Mutating a minibinder against the flagellar protein FliT

The target, FliT from Microvirgula: MAVSPSEPTLAARLDAYCGLTAESLTLADAGDWDALIECIARRDLIEPELVAAWQLAAPVPEPLRQQLNEAYQQSQRLETLMRLRQVEIDGLVSSGRQQVRINRAYFS

The starting binder, 88 residues: SRKDAIEKLEEILEERPEAPEVVEEFFKEVEEIEEEEEEEEEEEEEEVVILIAELVIIIVAFPSLKGSMKRLVELWMQQTERDARKDQ

The predicted pose of the binder on its target:
């Protein structure tokens, strides 16, 4: 019985997808948001091919299902980091704008 | 501040109008104060701009990430549904 060609393709697509997800977490932890958005863009390019390969390979072997779950959990951690940074930026911008307004009032 | 430096200069000129060395030193002090204040304000504005740029990047990335997570759930549910049908 020949091995389905869609399984090696799915494994490769999933491996690339998971690698980009892990890289995005590393970039978020390092605060390199410019590189993060590029990394997400590359993941977006792979995603349609991953979806197609996933549907063709059904049923999907357990190890690959576990990889998908890992990518999901890493994406949840990434979302949490992004939300925390967003809150932090909102506070920093409010403090910075208050300081600028005080300086400008003294120079008018 | 600039206002304080100008008032100091005016006091010096009223008391010693023929003391150009003191006036020159005072102008140097005023210029130094103005440069420091401008540099501090510019640095603070630059920091805010950088933070806003970060915020924009994060906001732009959110829809893509949320869409991807939804897609992954859909793929997972497809397998779970197929497993349930085999048990029937």

The modelled site ran across the helices of FliT, from Trp33, Met82 and Ile89 at one end to Trp54, Leu68 and Tyr72 at the other, with charged residues alongside. The binder's third helix made nearly all the contacts. Nothing was measured in a laboratory: both the structures and the effect of each mutant were computed. Below, residues belong to the binder unless assigned to FliT.

1. Glu44Asp, Phe62Arg and Leu65Asn were strongly disfavored by the calculation relative to the starting design. No reliable complex emerged. Phe62 had packed against FliT's Met82 and Arg83, and Leu65 against its Leu78 and Met82. Making both polar, with a positive charge near FliT's Arg83, may have undermined this patch.

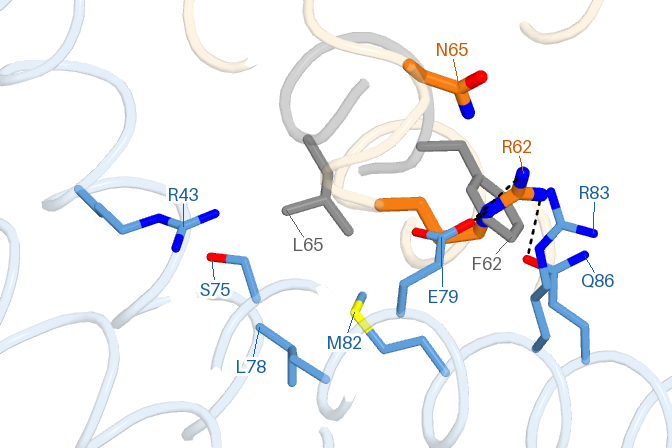
Phe62Arg and Leu65Asn near FliT's Leu78, Met82 and Arg83, with old side chains gray, new ones orange and target residues blue. Here and below, any dashes link polar atoms that lie close in one sampled model; a bond that most other predictions lack is treated as absent in the text.

2. Val60Thr, Ala61Leu and Leu75Tyr were predicted to be very harmful, leaving the binder's placement uncertain. Val60 had touched FliT's Ile37, while Leu75 lay among its Val51, Trp54 and Leu68. A rigid aromatic ring may have fitted that nonpolar hollow poorly.

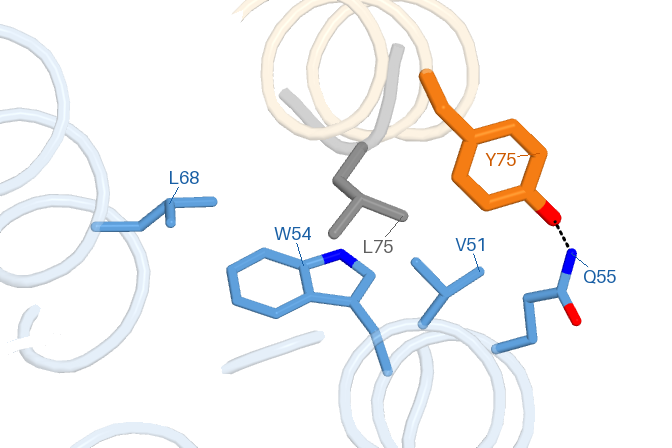
Leu75Tyr beside FliT's Val51, Trp54 and Leu68.

3. The calculation strongly disfavored Leu51Ile, Met69Lys and Arg82Glu, and gave no dependable pose. Leu51 had rested on FliT's Ile89, Leu92 and Val93, and Met69 on its Tyr72, Ser75 and Gln76. Placing a charge against these uncharged neighbors of Met69 was one possible cost.

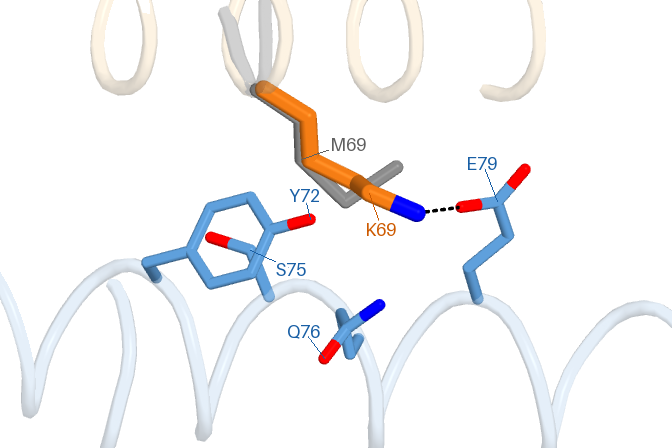
Met69Lys near FliT's Tyr72, Ser75 and Gln76.

4. Ile59Phe, Arg71Ser and Leu75Ile were also predicted to do severe harm, with no trustworthy complex. Serine lacks the reach that had let Arg71 lie against FliT's Glu47 and Val51, and isoleucine, branching near the backbone, may have filled the hollow at position 75 badly.

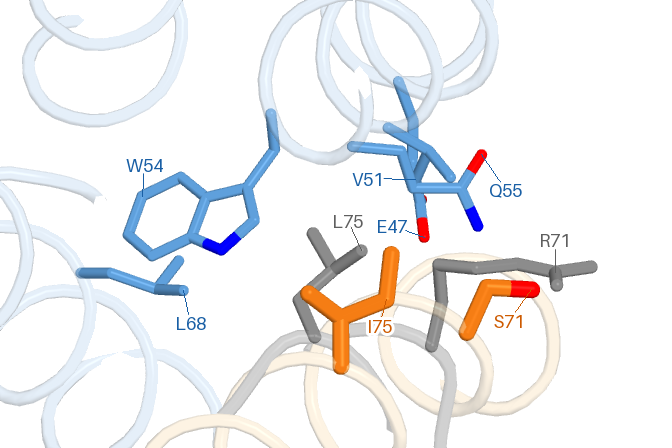
Leu75Ile and Arg71Ser near FliT's Glu47, Val51 and Trp54.

5. Lys66Tyr, Gln78Gly and Arg82Glu were disfavored by the calculation. Tyr66 hydrogen-bonded to FliT's Glu79 and Arg83, but the lysine's salt bridge to the former was gone. Position 82 lost touch with FliT's Ala58, and glycine probably weakened the helix.

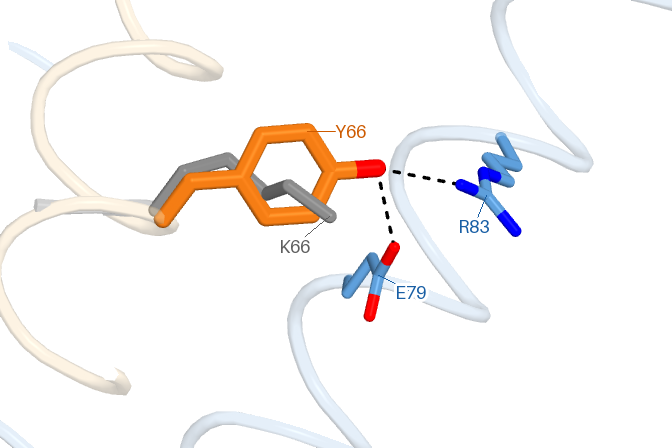
Lys66Tyr with FliT's Glu79 and Arg83.

6. Glu44Ala, Ile58Met and Asp83Asn were predicted to be harmful. Met58 reached FliT's Ile89 but left its Trp33, and Ala44 no longer met its Val100. Neutral Asn83 gave up the salt bridge to FliT's Arg65, another plausible source of the decline.

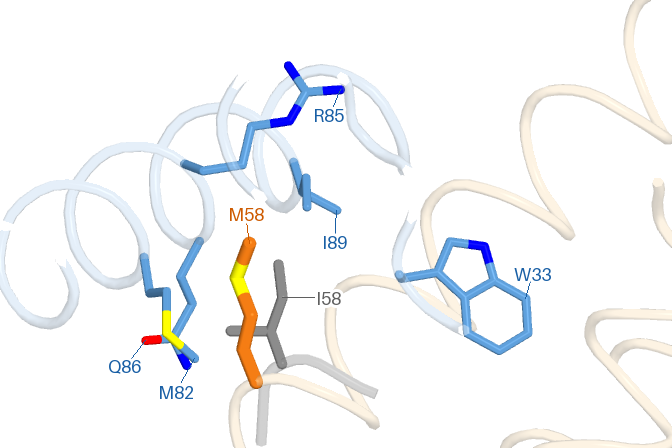
Ile58Met among FliT's Trp33, Met82 and Ile89.

7. Ile58Met, Ser64Asn and Ser68Ile were heavily disfavored, and the model could not place the binder with confidence. The serines had hydrogen-bonded to FliT's Asp44 and Glu47, respectively. Bulky, nonpolar Ile68 may have crowded that acidic surface.

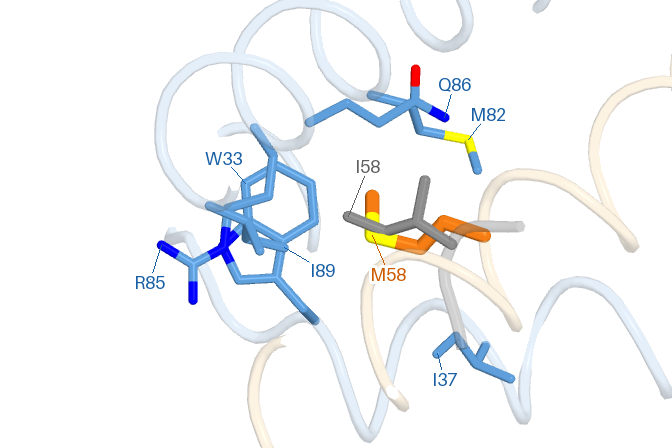
Ile58Met near FliT's Trp33, Ile37 and Met82.

8. Glu41Lys, Leu65Gly and Gln78Pro were predicted to be very harmful. No credible pose remained. Lys41 reversed a charge that had paired with FliT's Arg104, Gly65 removed a packing side chain, and both glycine and proline tend to disrupt helices.

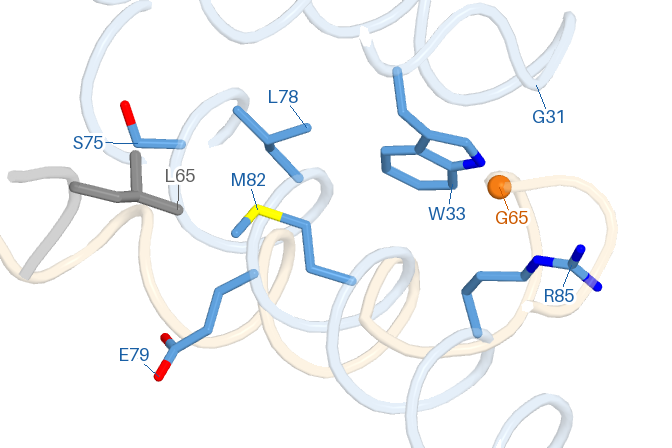
Leu65Gly laid onto the earlier design's pose, near FliT's Ser75, Leu78 and Met82.

9. The calculation strongly disfavored Glu45Asp, Phe62Asn and Asp83Asn, again without a reliable complex. Glu45 had only grazed the target, so the likelier costs were the loss of the ring covering FliT's Met82 and of the charge paired with its Arg65.

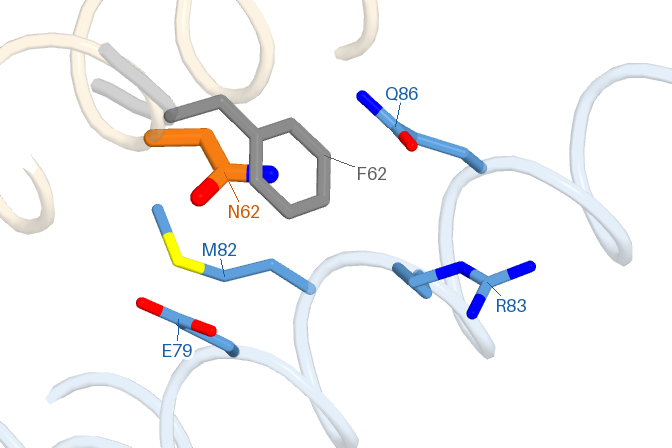
Phe62Asn near FliT's Met82 and Arg83.

10. Glu14Arg, Ser64Arg and Leu75Met were favored by the calculation, and this mutant became the current lead. Met75 kept the leucine's contacts, including a backbone hydrogen bond to FliT's Trp54, and also reached its Leu50. A flexible, unbranched chain may suit this hollow better than tyrosine or isoleucine. Arg64 exchanged the hydrogen bond to FliT's Asp44 for packing on its Ile40, while position 14, in the first helix, stayed off the interface. No single mutation could be credited.

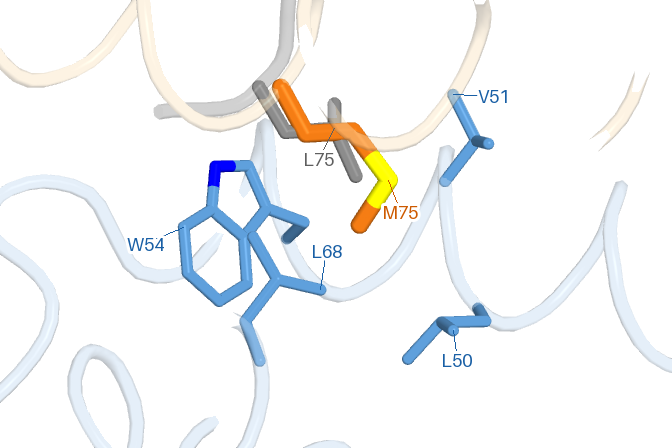
Leu75Met among FliT's Leu50, Val51, Trp54 and Leu68.

11. Against the current lead, Val60Ile, Trp76Ser and Gln79Asp were predicted to be very harmful. Trp76 had covered FliT's Arg65 and Leu68, whereas Ser76 touched only its Trp54. Asp79 gained a hydrogen bond to that tryptophan but lost packing on FliT's Val60 and Arg65. The smaller side chains probably left this end underfilled, and Lys66 lost its salt bridge too.

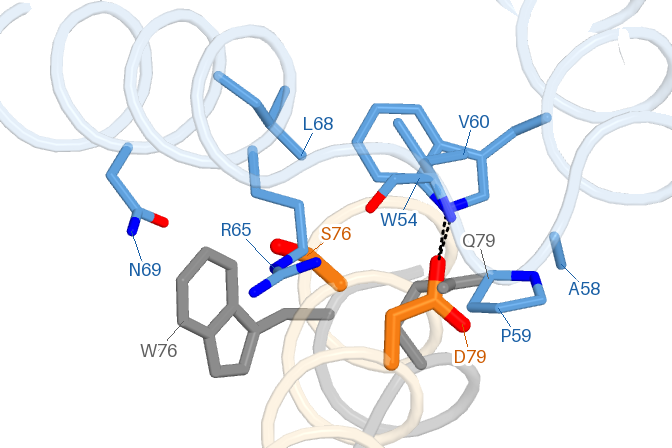
Gln79Asp and Trp76Ser near FliT's Trp54, Val60, Arg65 and Leu68.

12. Glu44Lys, Leu55Tyr and Leu65Trp were strongly disfavored, with no dependable pose. Leu55 had fitted against FliT's Gln86 and Ile89, and Leu65 against its Ser75, Leu78 and Glu79. Two large rings may have held the helices apart.

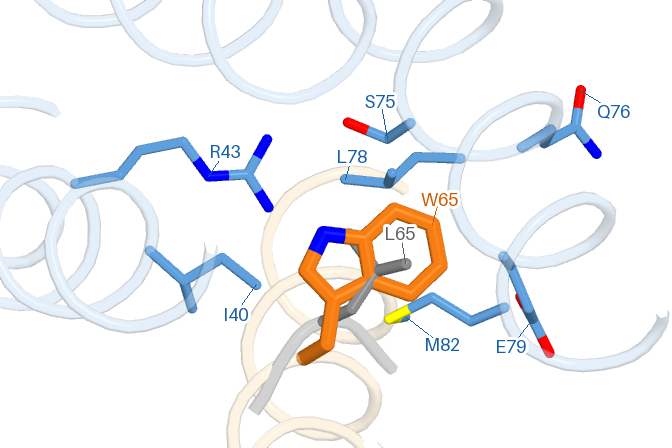
Leu65Trp near FliT's Ser75, Leu78 and Glu79.

13. Severe harm was predicted for Ala61Asn, Leu65Asp and Arg71Asn, and the binder's position became uncertain. Asn61 put a polar group where alanine had met FliT's Ile37, Asp65 risked repulsion from its Glu79, and Asn71 shortened the chain lying on its Glu47 and Val51.

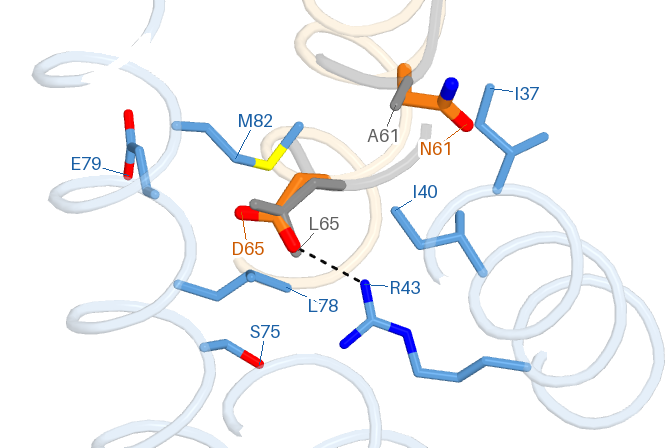
Leu65Asp and Ala61Asn near FliT's Ile37, Leu78 and Glu79.

14. Glu54Ile, Phe62Val and Ser68Gly were disfavored by the calculation. Ile54 still packed on FliT's Trp33 and Ile89, but lost the hydrogen bond to the former and the salt bridge to its Arg85. Val62 touched only FliT's Met82, and Gly68 could not hydrogen-bond to its Glu47. New contacts from residues 44, 45 and 48 evidently did not compensate.

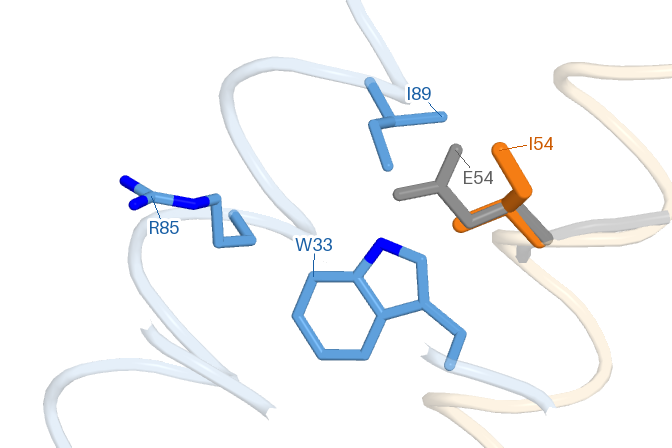
Glu54Ile with FliT's Trp33, Arg85 and Ile89.

15. Glu44Pro, Phe62Glu and Ser68Ala were predicted to be harmless but brought no gain, so the current lead was kept. Glu62 traded packing for a salt bridge to FliT's Arg83, despite the like charge of its Glu79. Ala68 lost the serine's hydrogen bond, and Pro44 made no steady contact. New salt bridges from Glu36 and Glu39 to FliT's Arg101 and Arg104 may have offset the losses.

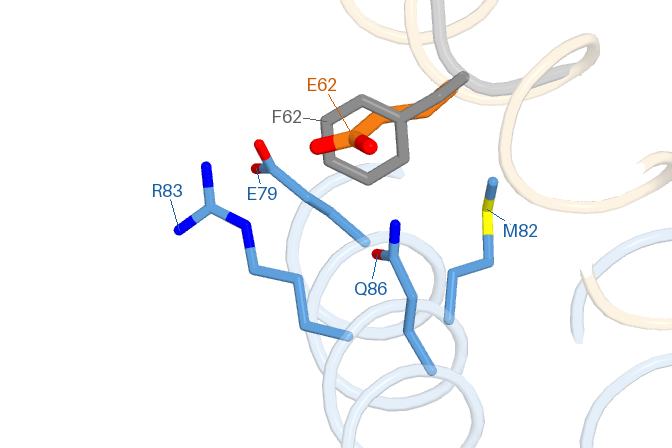
Phe62Glu near FliT's Glu79, Met82 and Arg83.

16. Leu55Asn, Ile58Met and Arg71Leu were predicted to be harmful. Met58 and Leu71 kept their predecessors' partners, and Asn55 hydrogen-bonded to FliT's Gln86 while still touching its Ile89. The contacts offered no clear explanation.

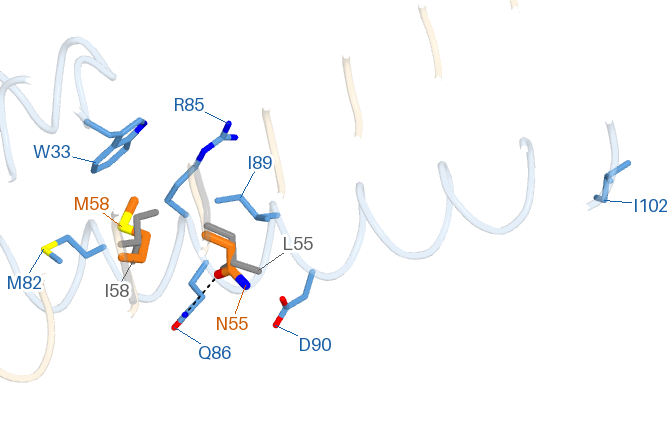
Ile58Met and Leu55Asn near FliT's Trp33, Met82, Gln86 and Ile89.

17. The calculation strongly disfavored Glu54Lys, Gln78Ser and Gln79Trp, yielding no trustworthy complex. Lys54 set a positive charge where glutamate had paired with FliT's Arg85. Trp79 may have been too large for the space where glutamine had hydrogen-bonded to the backbone of FliT's Val60.

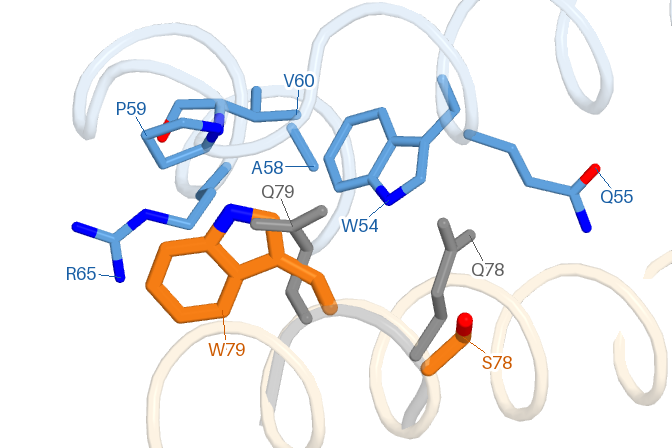
Gln79Trp and Gln78Ser near FliT's Trp54, Gln55 and Val60.

18. Phe62Ile, Leu65Asn and Arg71Ile were predicted to be helpful, and were carried forward. Ile62 retained packing on FliT's Met82 and Arg83. Asn65 hydrogen-bonded to FliT's Arg43 and the backbone of its Ser75, while packing on its Leu78 and Met82. Ile71 kept contact with FliT's Glu47 but not its Val51. Leu65Asn had also appeared in mutant 1, so that result probably reflected the accompanying mutations or the different background.

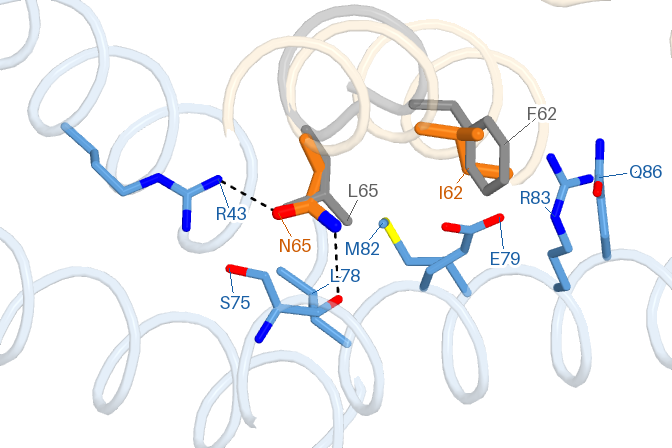
Leu65Asn and Phe62Ile near FliT's Arg43, Ser75, Met82 and Arg83.

Mutant 18 was the best design overall, with a confidently predicted interface and a large computed advantage over the start. It carried Glu14Arg, Phe62Ile, Ser64Arg, Leu65Asn, Arg71Ile and Leu75Met, and its Arg64 now formed a salt bridge with FliT's Asp44.

The final binder: SRKDAIEKLEEILRERPEAPEVVEEFFKEVEEIEEEEEEEEEEEEEEVVILIAELVIIIVAIPRNKGSMKILVEMWMQQTERDARKDQ

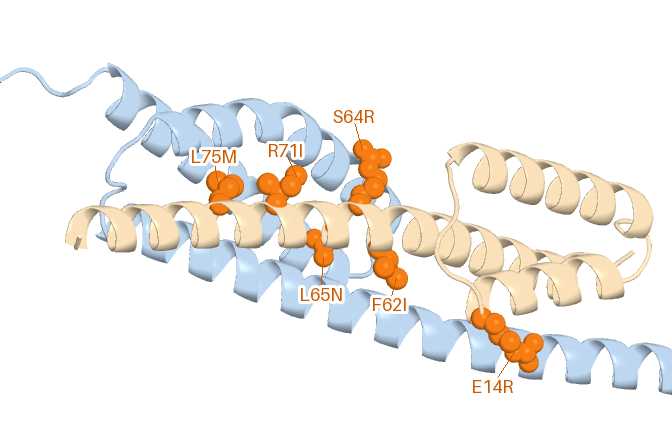
The final complex, with FliT pale blue, the binder pale orange and side chains that differ from the start as orange spheres.

Because mutations always came in threes, lessons about single positions remain inferences. The predictions favor a long helix with nonpolar side chains at both ends of the site. Leu51, Leu55, Ile57 and Ile58 cover the patch around FliT's Trp33 and Ile89, while Met69, Leu72, Met75 and Trp76 cover the one around its Trp54, Leu68 and Tyr72. Between them, the predictions favor isoleucine at 62 and 71, a small residue at 68, and asparagine at 65, where polar partners are within reach. They also favor complementary charges, with Glu54, Arg64, Lys66 and Asp83 facing FliT's Arg85, Asp44, Glu79 and Arg65, respectively. They argue against reversing or removing those charges, placing large rings at 55, 65, 75 or 79, shrinking Trp76, and putting glycine or proline within the contacting stretch of the helix.